Student: The target is a Chryseobacterium protein with an organic solvent tolerance-like N-terminal domain. Its sequence is MMNVKLLLGGVMITVSTLIFAQQKEDFFKIAGDSGVVNKKDSTVVYTGNVSFNSPNLTFNQAEKVIVDYRTNDVKIYRPKNLKLIELNELEKLGEKKQVDYMVFNTKTKKLTL

The starting design, a 78-residue minibinder, is QNDTITWRRKRIQFVFPMPDDDDDGGELKFLIVMILIILLIKEAAEDDDDGDEEVEIVVDEPAFEELEEEAEEILEEQ

Where does it sit?

Tutor: Along target strands and loops, mainly from Asp26 to Tyr46, where the binder's two strands pair with the target backbone and its first helix lies alongside. Structures and effects on binding here are all computed, never measured. Each mutant is compared with the incumbent, the best design so far. Replacements are always in the binder, and the residues they touch are the target's.

Student: Take Val15 to Ile, Phe16 to Glu and Phe30 to Arg. On the second strand, Val15 touches Phe27 and Lys29, and Phe16 touches Phe28 and Tyr69. Helical Phe30 lies against Val37, Val44, Tyr69 and neighbours.

Tutor: Predicted binding is about unchanged, so the incumbent stays. The binder shifts, and Glu16 and Arg30 hydrogen-bond to Tyr69, perhaps offsetting lost aromatic packing.

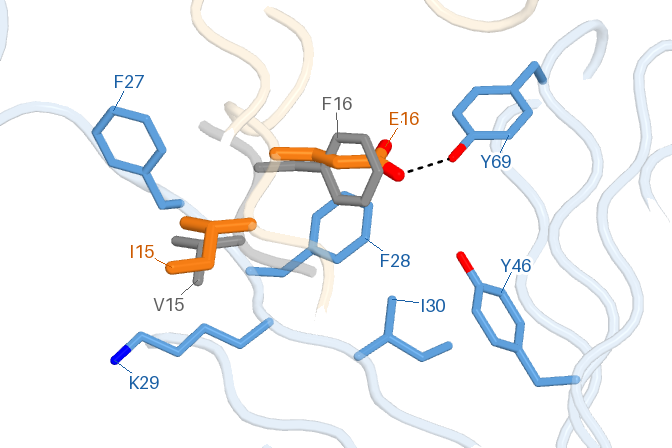
Phe16 to Glu and Val15 to Ile near target Phe27, Phe28 and Tyr69, with old side chains gray, new ones orange and target residues blue. The close-ups each come from a single predicted structure, whose polar contacts are dashed; a bond that most other predictions lack is treated as absent in the text.

Student: What about Trp7 to Ile, Arg8 to Leu and Phe30 to Val? On the first strand, Trp7 covers Ser34, Gly35, Val44 and Tyr46, while Arg8 grazes Asp33 and Ser34.

Tutor: They are expected to hurt, and the binder cannot be placed reliably. Isoleucine may be too small to fill the tryptophan's space.

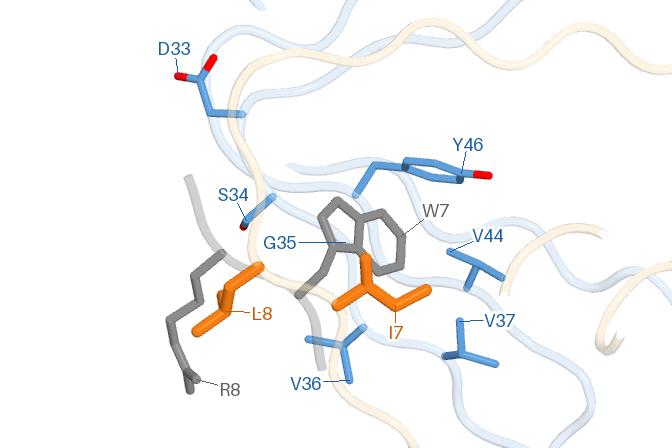
Trp7 to Ile and Arg8 to Leu near target Gly35, Val44 and Tyr46.

Student: And Arg11 to Leu, Pro19 to Gln and Ala63 to Leu? Between the strands, Arg11 forms a salt bridge with Asp33 and hydrogen-bonds to Asn49 and Ser51. Pro19 meets Asn72, Thr106 and Lys107; Ala63 hardly reaches the target.

Tutor: This mutant is expected to hurt badly, and its placement is uncertain. Leucine cannot make arginine's polar bonds, a plausible cause.

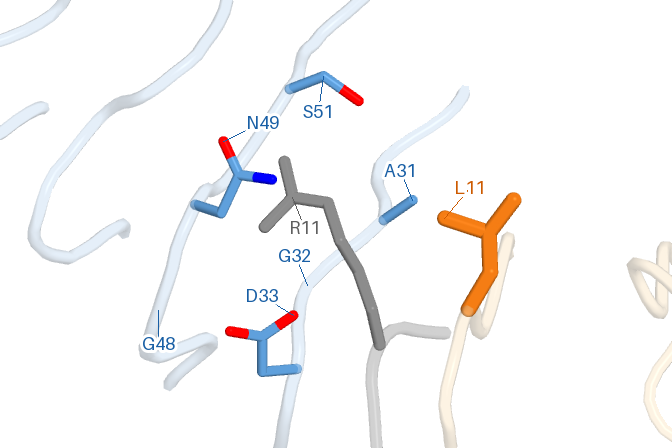
Arg11 to Leu near target Asp33, Asn49 and Ser51.

Student: Suppose Ile12 to Val and Asp20 to Lys, both at marginal contacts, accompany Phe30 to Trp, against Val37 and Val44.

Tutor: That is expected to hurt. The binder moves and Trp30 finds no stable partner, so the larger ring may not fit.

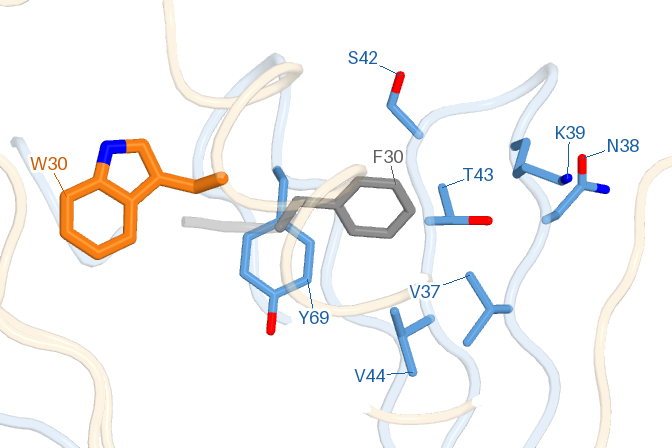
Phe30 to Trp near target Val37, Val44 and Tyr69.

Student: How about Asp3 to Ser, Leu39 to Met and Ile74 to Asn? Asp3 pairs its charge with Lys40, Leu39 touches Leu7, and Ile74 brushes Leu6.

Tutor: Little change is expected, and the incumbent remains. In a shifted pose those contacts vanish, but Ser3 keeps the backbone bond to Lys39. The salt bridge seems dispensable.

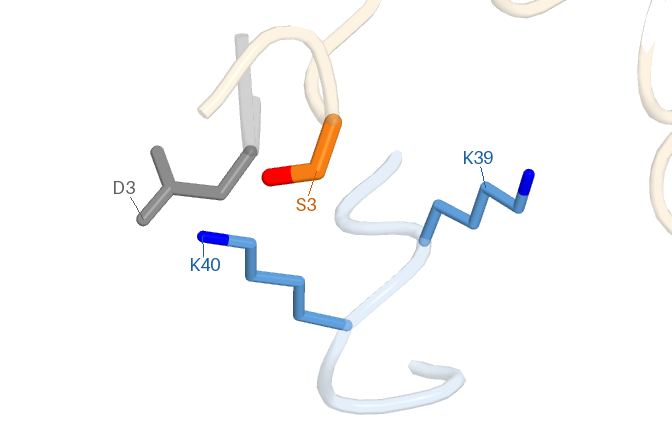
Asp3 to Ser near target Lys39 and Lys40.

Student: Consider Trp7 to His, Arg11 to Ile and Gln13 to Met. Trp7 rests on Tyr46, Arg11 pairs with Asp33, and Gln13 touches Lys29 and Ala31.

Tutor: They are expected to hurt greatly, with no trustworthy pose. This again suggests that Trp7 and Arg11 are anchors, though neither is changed alone.

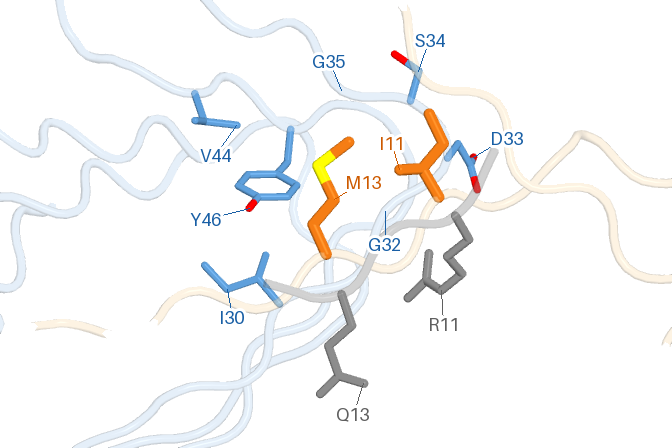
Arg11 to Ile and Gln13 to Met near target Ile30, Gly32 and Asp33.

Student: What of Gln13 to Glu, beside Lys29 and Ala31; Asp21 to Glu, grazing Lys107; and Phe30 to Val, against Val37 and Val44?

Tutor: These are expected to help greatly, giving a new incumbent. Val30 makes only glancing contact, but the binder shifts, bringing its Val33 onto target Tyr69 and its Met34 onto Ser42. A smaller side chain may let the helix settle, and Glu13 may complement Lys29's charge. The earlier Val30 mutant also lacked Trp7, which could explain the difference.

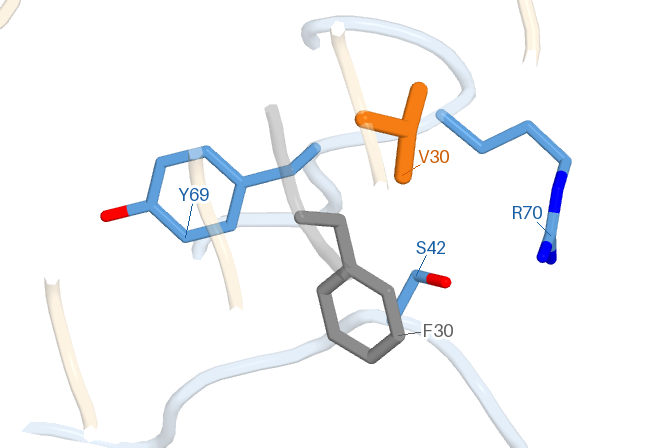
Phe30 to Val near target Ser42, Tyr69 and Arg70, with the two binders overlaid.

Student: From there, take Thr4 to Ile, Phe16 to Glu and Asp20 to Lys. Thr4 touches Val36 and Asn38, Phe16 meets Phe28 and Tyr69, and Asp20 now forms a salt bridge with Lys24.

Tutor: The combination is expected to hurt. Ile4 gains a backbone bond to Val37 and Glu16 bonds to Tyr69, but Lys20 loses the bridge. That loss, or putting charge against Phe28, may be responsible.

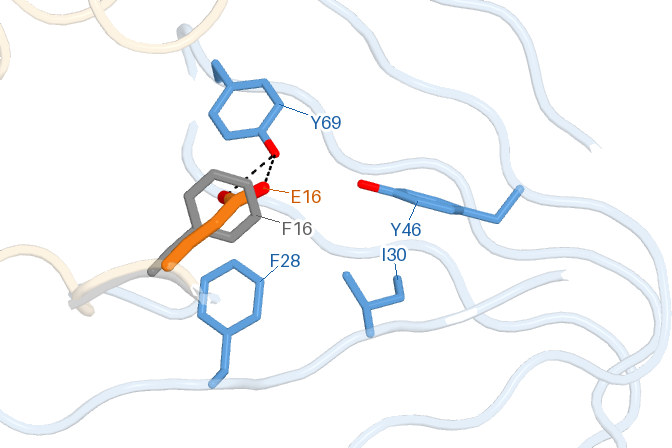
Phe16 to Glu near target Phe28, Ile30 and Tyr69.

Student: And Thr4 to Ile with Ile5 to Val and Leu40 to Phe? Ile5 bonds to Val37's backbone; Leu40 has no lasting contact.

Tutor: This is expected to help, and becomes the incumbent. Ile4 and Val5 both bond to Val37's backbone, Val5 packs against it, and binder Asn2 takes over Asp3's bond to Lys39. Phe40 stays clear. The rearranged strand pairing may explain the gain, although Ile4 does not ensure one.

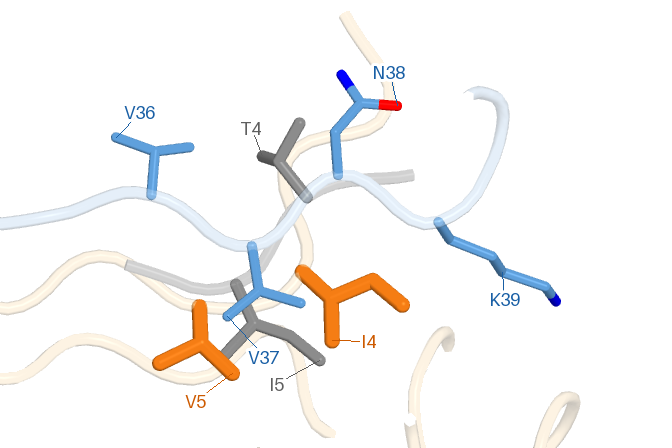
Ile5 to Val and Thr4 to Ile along target Val36 to Lys39.

Student: What about Phe16 to Tyr, Met18 to Ile and Leu67 to Tyr? Phe16 now also touches Ile30. Met18, in a loop, spans Asp26 to Phe28, Pro55 and Thr106. Leu67, on the second helix, meets Lys39.

Tutor: They are expected to hurt severely. Tyr16 keeps its partners, but Ile18 loses Thr106, Tyr67 leaves Lys39, and the backbone bonds of Asn2 and Ile4 disappear. Branched isoleucine may lack methionine's reach.

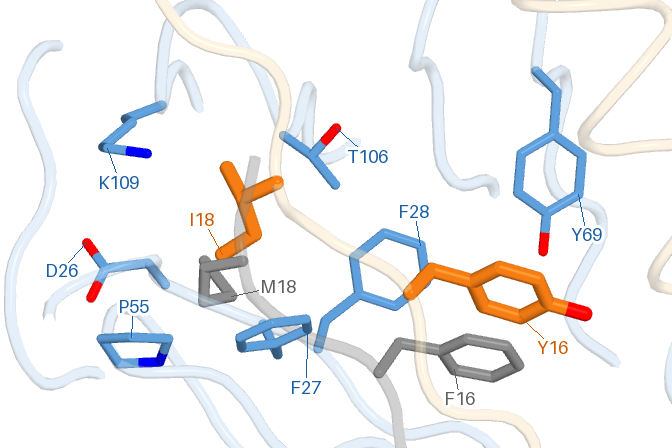
Met18 to Ile and Phe16 to Tyr near target Phe28, Tyr69 and Thr106.

Student: Suppose Val15 to Ile and Phe16 to Glu, over Phe27 to Ile30, come with Ile38 to Thr, where the helix touches Val37.

Tutor: That is expected to hurt a great deal. Glu16 loses Ile30, Thr38 only skims Val37, and the Asn2 and Ile4 bonds go. Glu16 is tolerated in the starting design alongside Arg30, so hydrophobic packing here may matter more in the present pose.

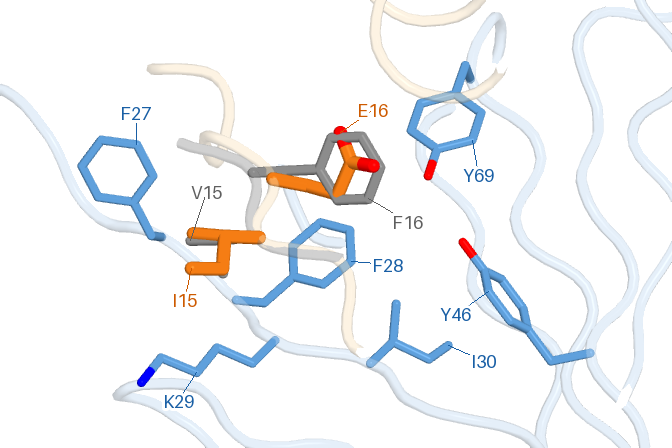
Phe16 to Glu and Val15 to Ile near target Phe27, Phe28 and Ile30.

Student: How about Asp3 to Tyr, Ile35 to Val and Glu70 to Asp? Asp3 now touches Val36 and bonds to Asn38, Ile35 has no regular partner, and Glu70 brushes Lys39.

Tutor: Expect these to hurt. Asp70 gains a salt bridge with Lys39, but Tyr3 takes Asn2's backbone bond and Ile4 loses Val37. The strand's slip probably outweighs the bridge.

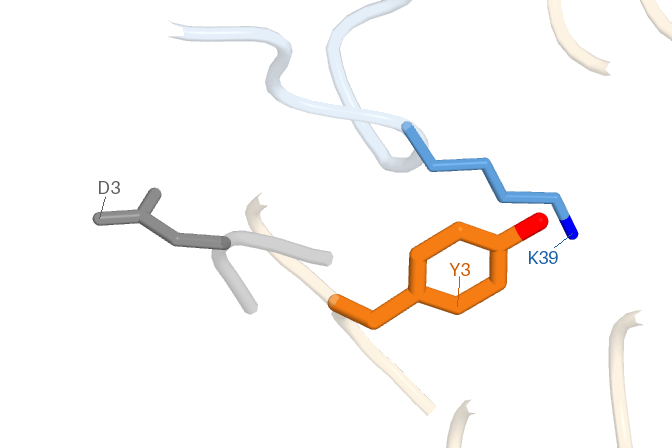
Asp3 to Tyr near target Lys39, with the two binders overlaid.

Student: And Met18 to Leu, by Phe28 and Thr106; Leu67 to His, on Lys39; and Glu72 to Trp, off the interface?

Tutor: This mutant is expected to hurt. Leu18 retains methionine's partners, while His67 loses Lys39 and the Asn2 and Ile4 bonds break. As with Tyr67, removing that leucine may unsettle the first strand.

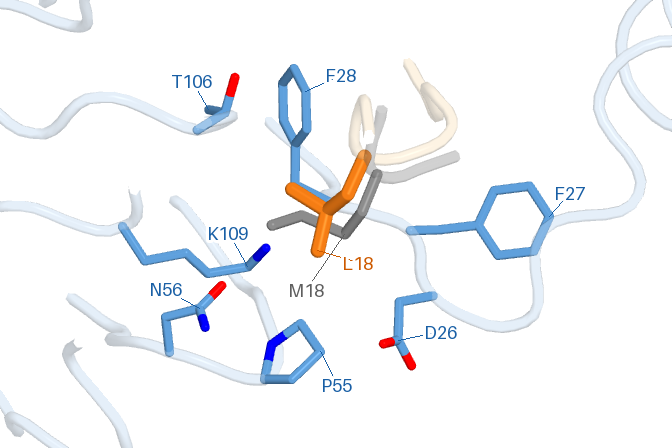
Met18 to Leu near target Phe28, Pro55 and Thr106.

Student: Take Phe14 to Tyr, Ile37 to Val and Glu76 to Ile. Phe14 rests on Tyr46, Ile37 on Val44 and Tyr69, and Glu76 makes no steady contact.

Tutor: They are expected to hurt markedly. Tyr14 keeps Tyr46, but the shorter binder Val37 misses Tyr69, and Ile12 loses its backbone bond to Gly32. The added hydroxyl may also suit this hydrophobic patch poorly.

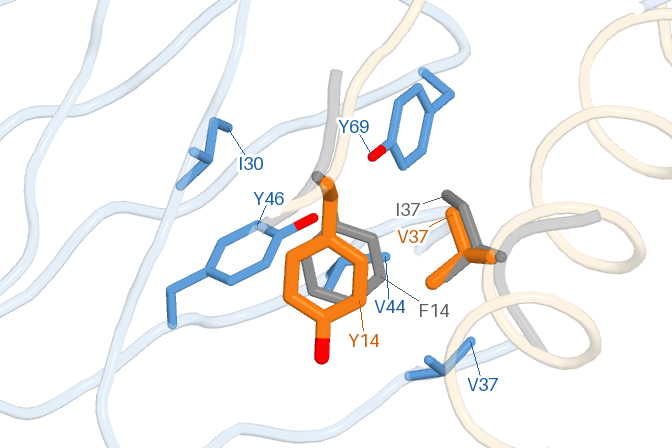
Phe14 to Tyr and Ile37 to Val near target Val44, Tyr46 and Tyr69.

Student: What of Asn2 to Pro, Phe16 to Met and Asp52 to Thr? Asn2 holds Lys39 and Lys40, Phe16 covers Phe28, Ile30 and Tyr69, and Asp52 is off the interface.

Tutor: The set is expected to hurt. Pro2 keeps the Lys39 bond, but Met16 loses Ile30 and Ile12 loses Gly32. Methionine probably covers this surface less well than a ring.

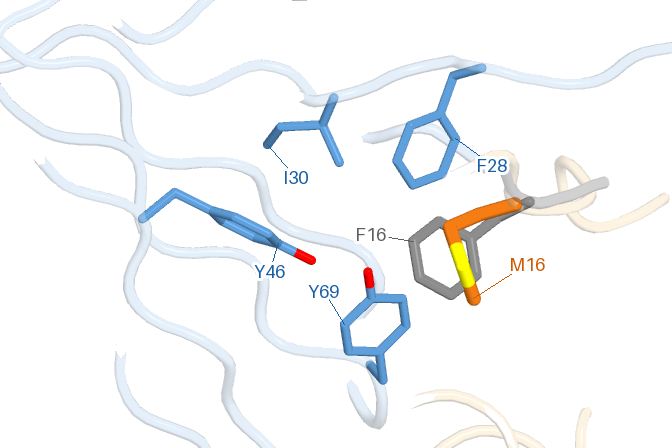
Phe16 to Met near target Phe28, Ile30 and Tyr69.

Student: And Asn2 to Pro with Val15 to Ile and Phe16 to Leu, at those same contacts?

Tutor: That is expected to hurt sharply. Pro2 disengages, Leu16 keeps only Phe28, and binder Trp7 loses Val44. Ile15 retains its partners, so poorer coverage at position 16 is a likelier contributor.

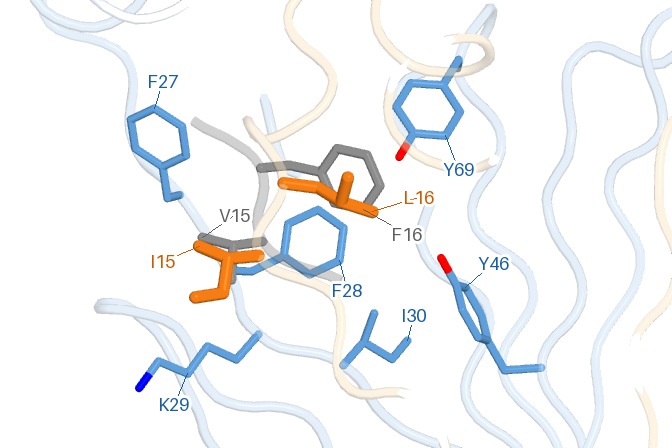
Phe16 to Leu and Val15 to Ile near target Phe28, Ile30 and Tyr69.

Student: Consider Val5 to Trp, Thr6 to Leu and Glu66 to Phe. Val5 sits on Val37, Thr6 grazes Gly35 and Val36, and Glu66 forms a salt bridge with Lys39.

Tutor: These are expected to hurt. Leu6 packs against Val36, but Trp5 turns to Lys39, the bridge disappears, and the Asn2 and Ile4 bonds are lost. Tryptophan may be too bulky here.

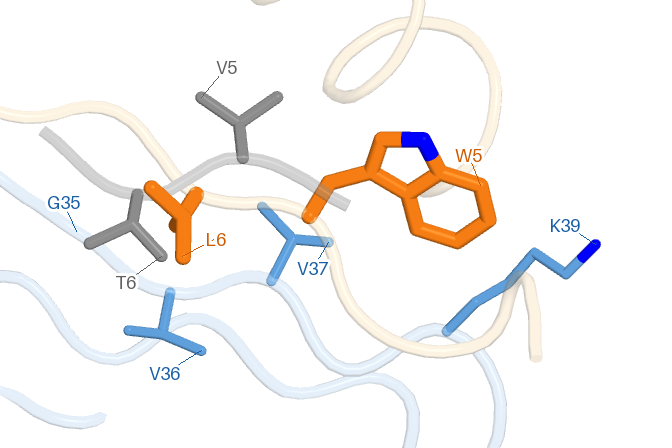
Val5 to Trp and Thr6 to Leu near target Val36, Val37 and Lys39.

Student: Which design is best overall?

Tutor: The incumbent carrying Thr4 to Ile, Ile5 to Val, Gln13 to Glu, Asp21 to Glu, Phe30 to Val and Leu40 to Phe. It is predicted to bind far better than the start, with a confidently modelled interface. Its sequence is QNDIVTWRRKRIEFVFPMPDEDDDGGELKVLIVMILIILFIKEAAEDDDDGDEEVEIVVDEPAFEELEEEAEEILEEQ

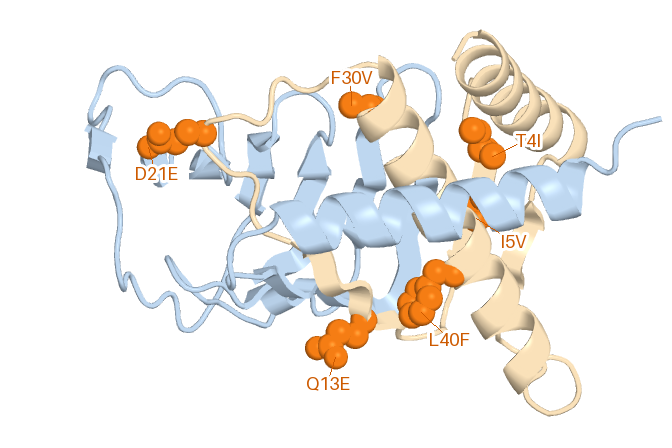
The final complex, with the target pale blue, the binder pale orange and side chains differing from the start as orange spheres.

Student: So what does this target want?

Tutor: Replacements come in groups, so individual preferences are inferred. The predictions favor backbone pairing along target Asp26 to Lys39, with compact, branched side chains at binder positions 4 and 5. They favor Trp7 and Phe14 against target Tyr46, Arg11 against Asp33, Phe16 across Phe28, Ile30 and Tyr69, and a long hydrophobic side chain at 18. In the binder's helices, they favor a small residue at 30, isoleucines at 37 and 38, and Glu66 and Leu67 beside target Lys39. They argue against tryptophan at 5 or 30, shrinking Trp7, removing Arg11's charge, and making the hydrophobic contacts smaller or more polar.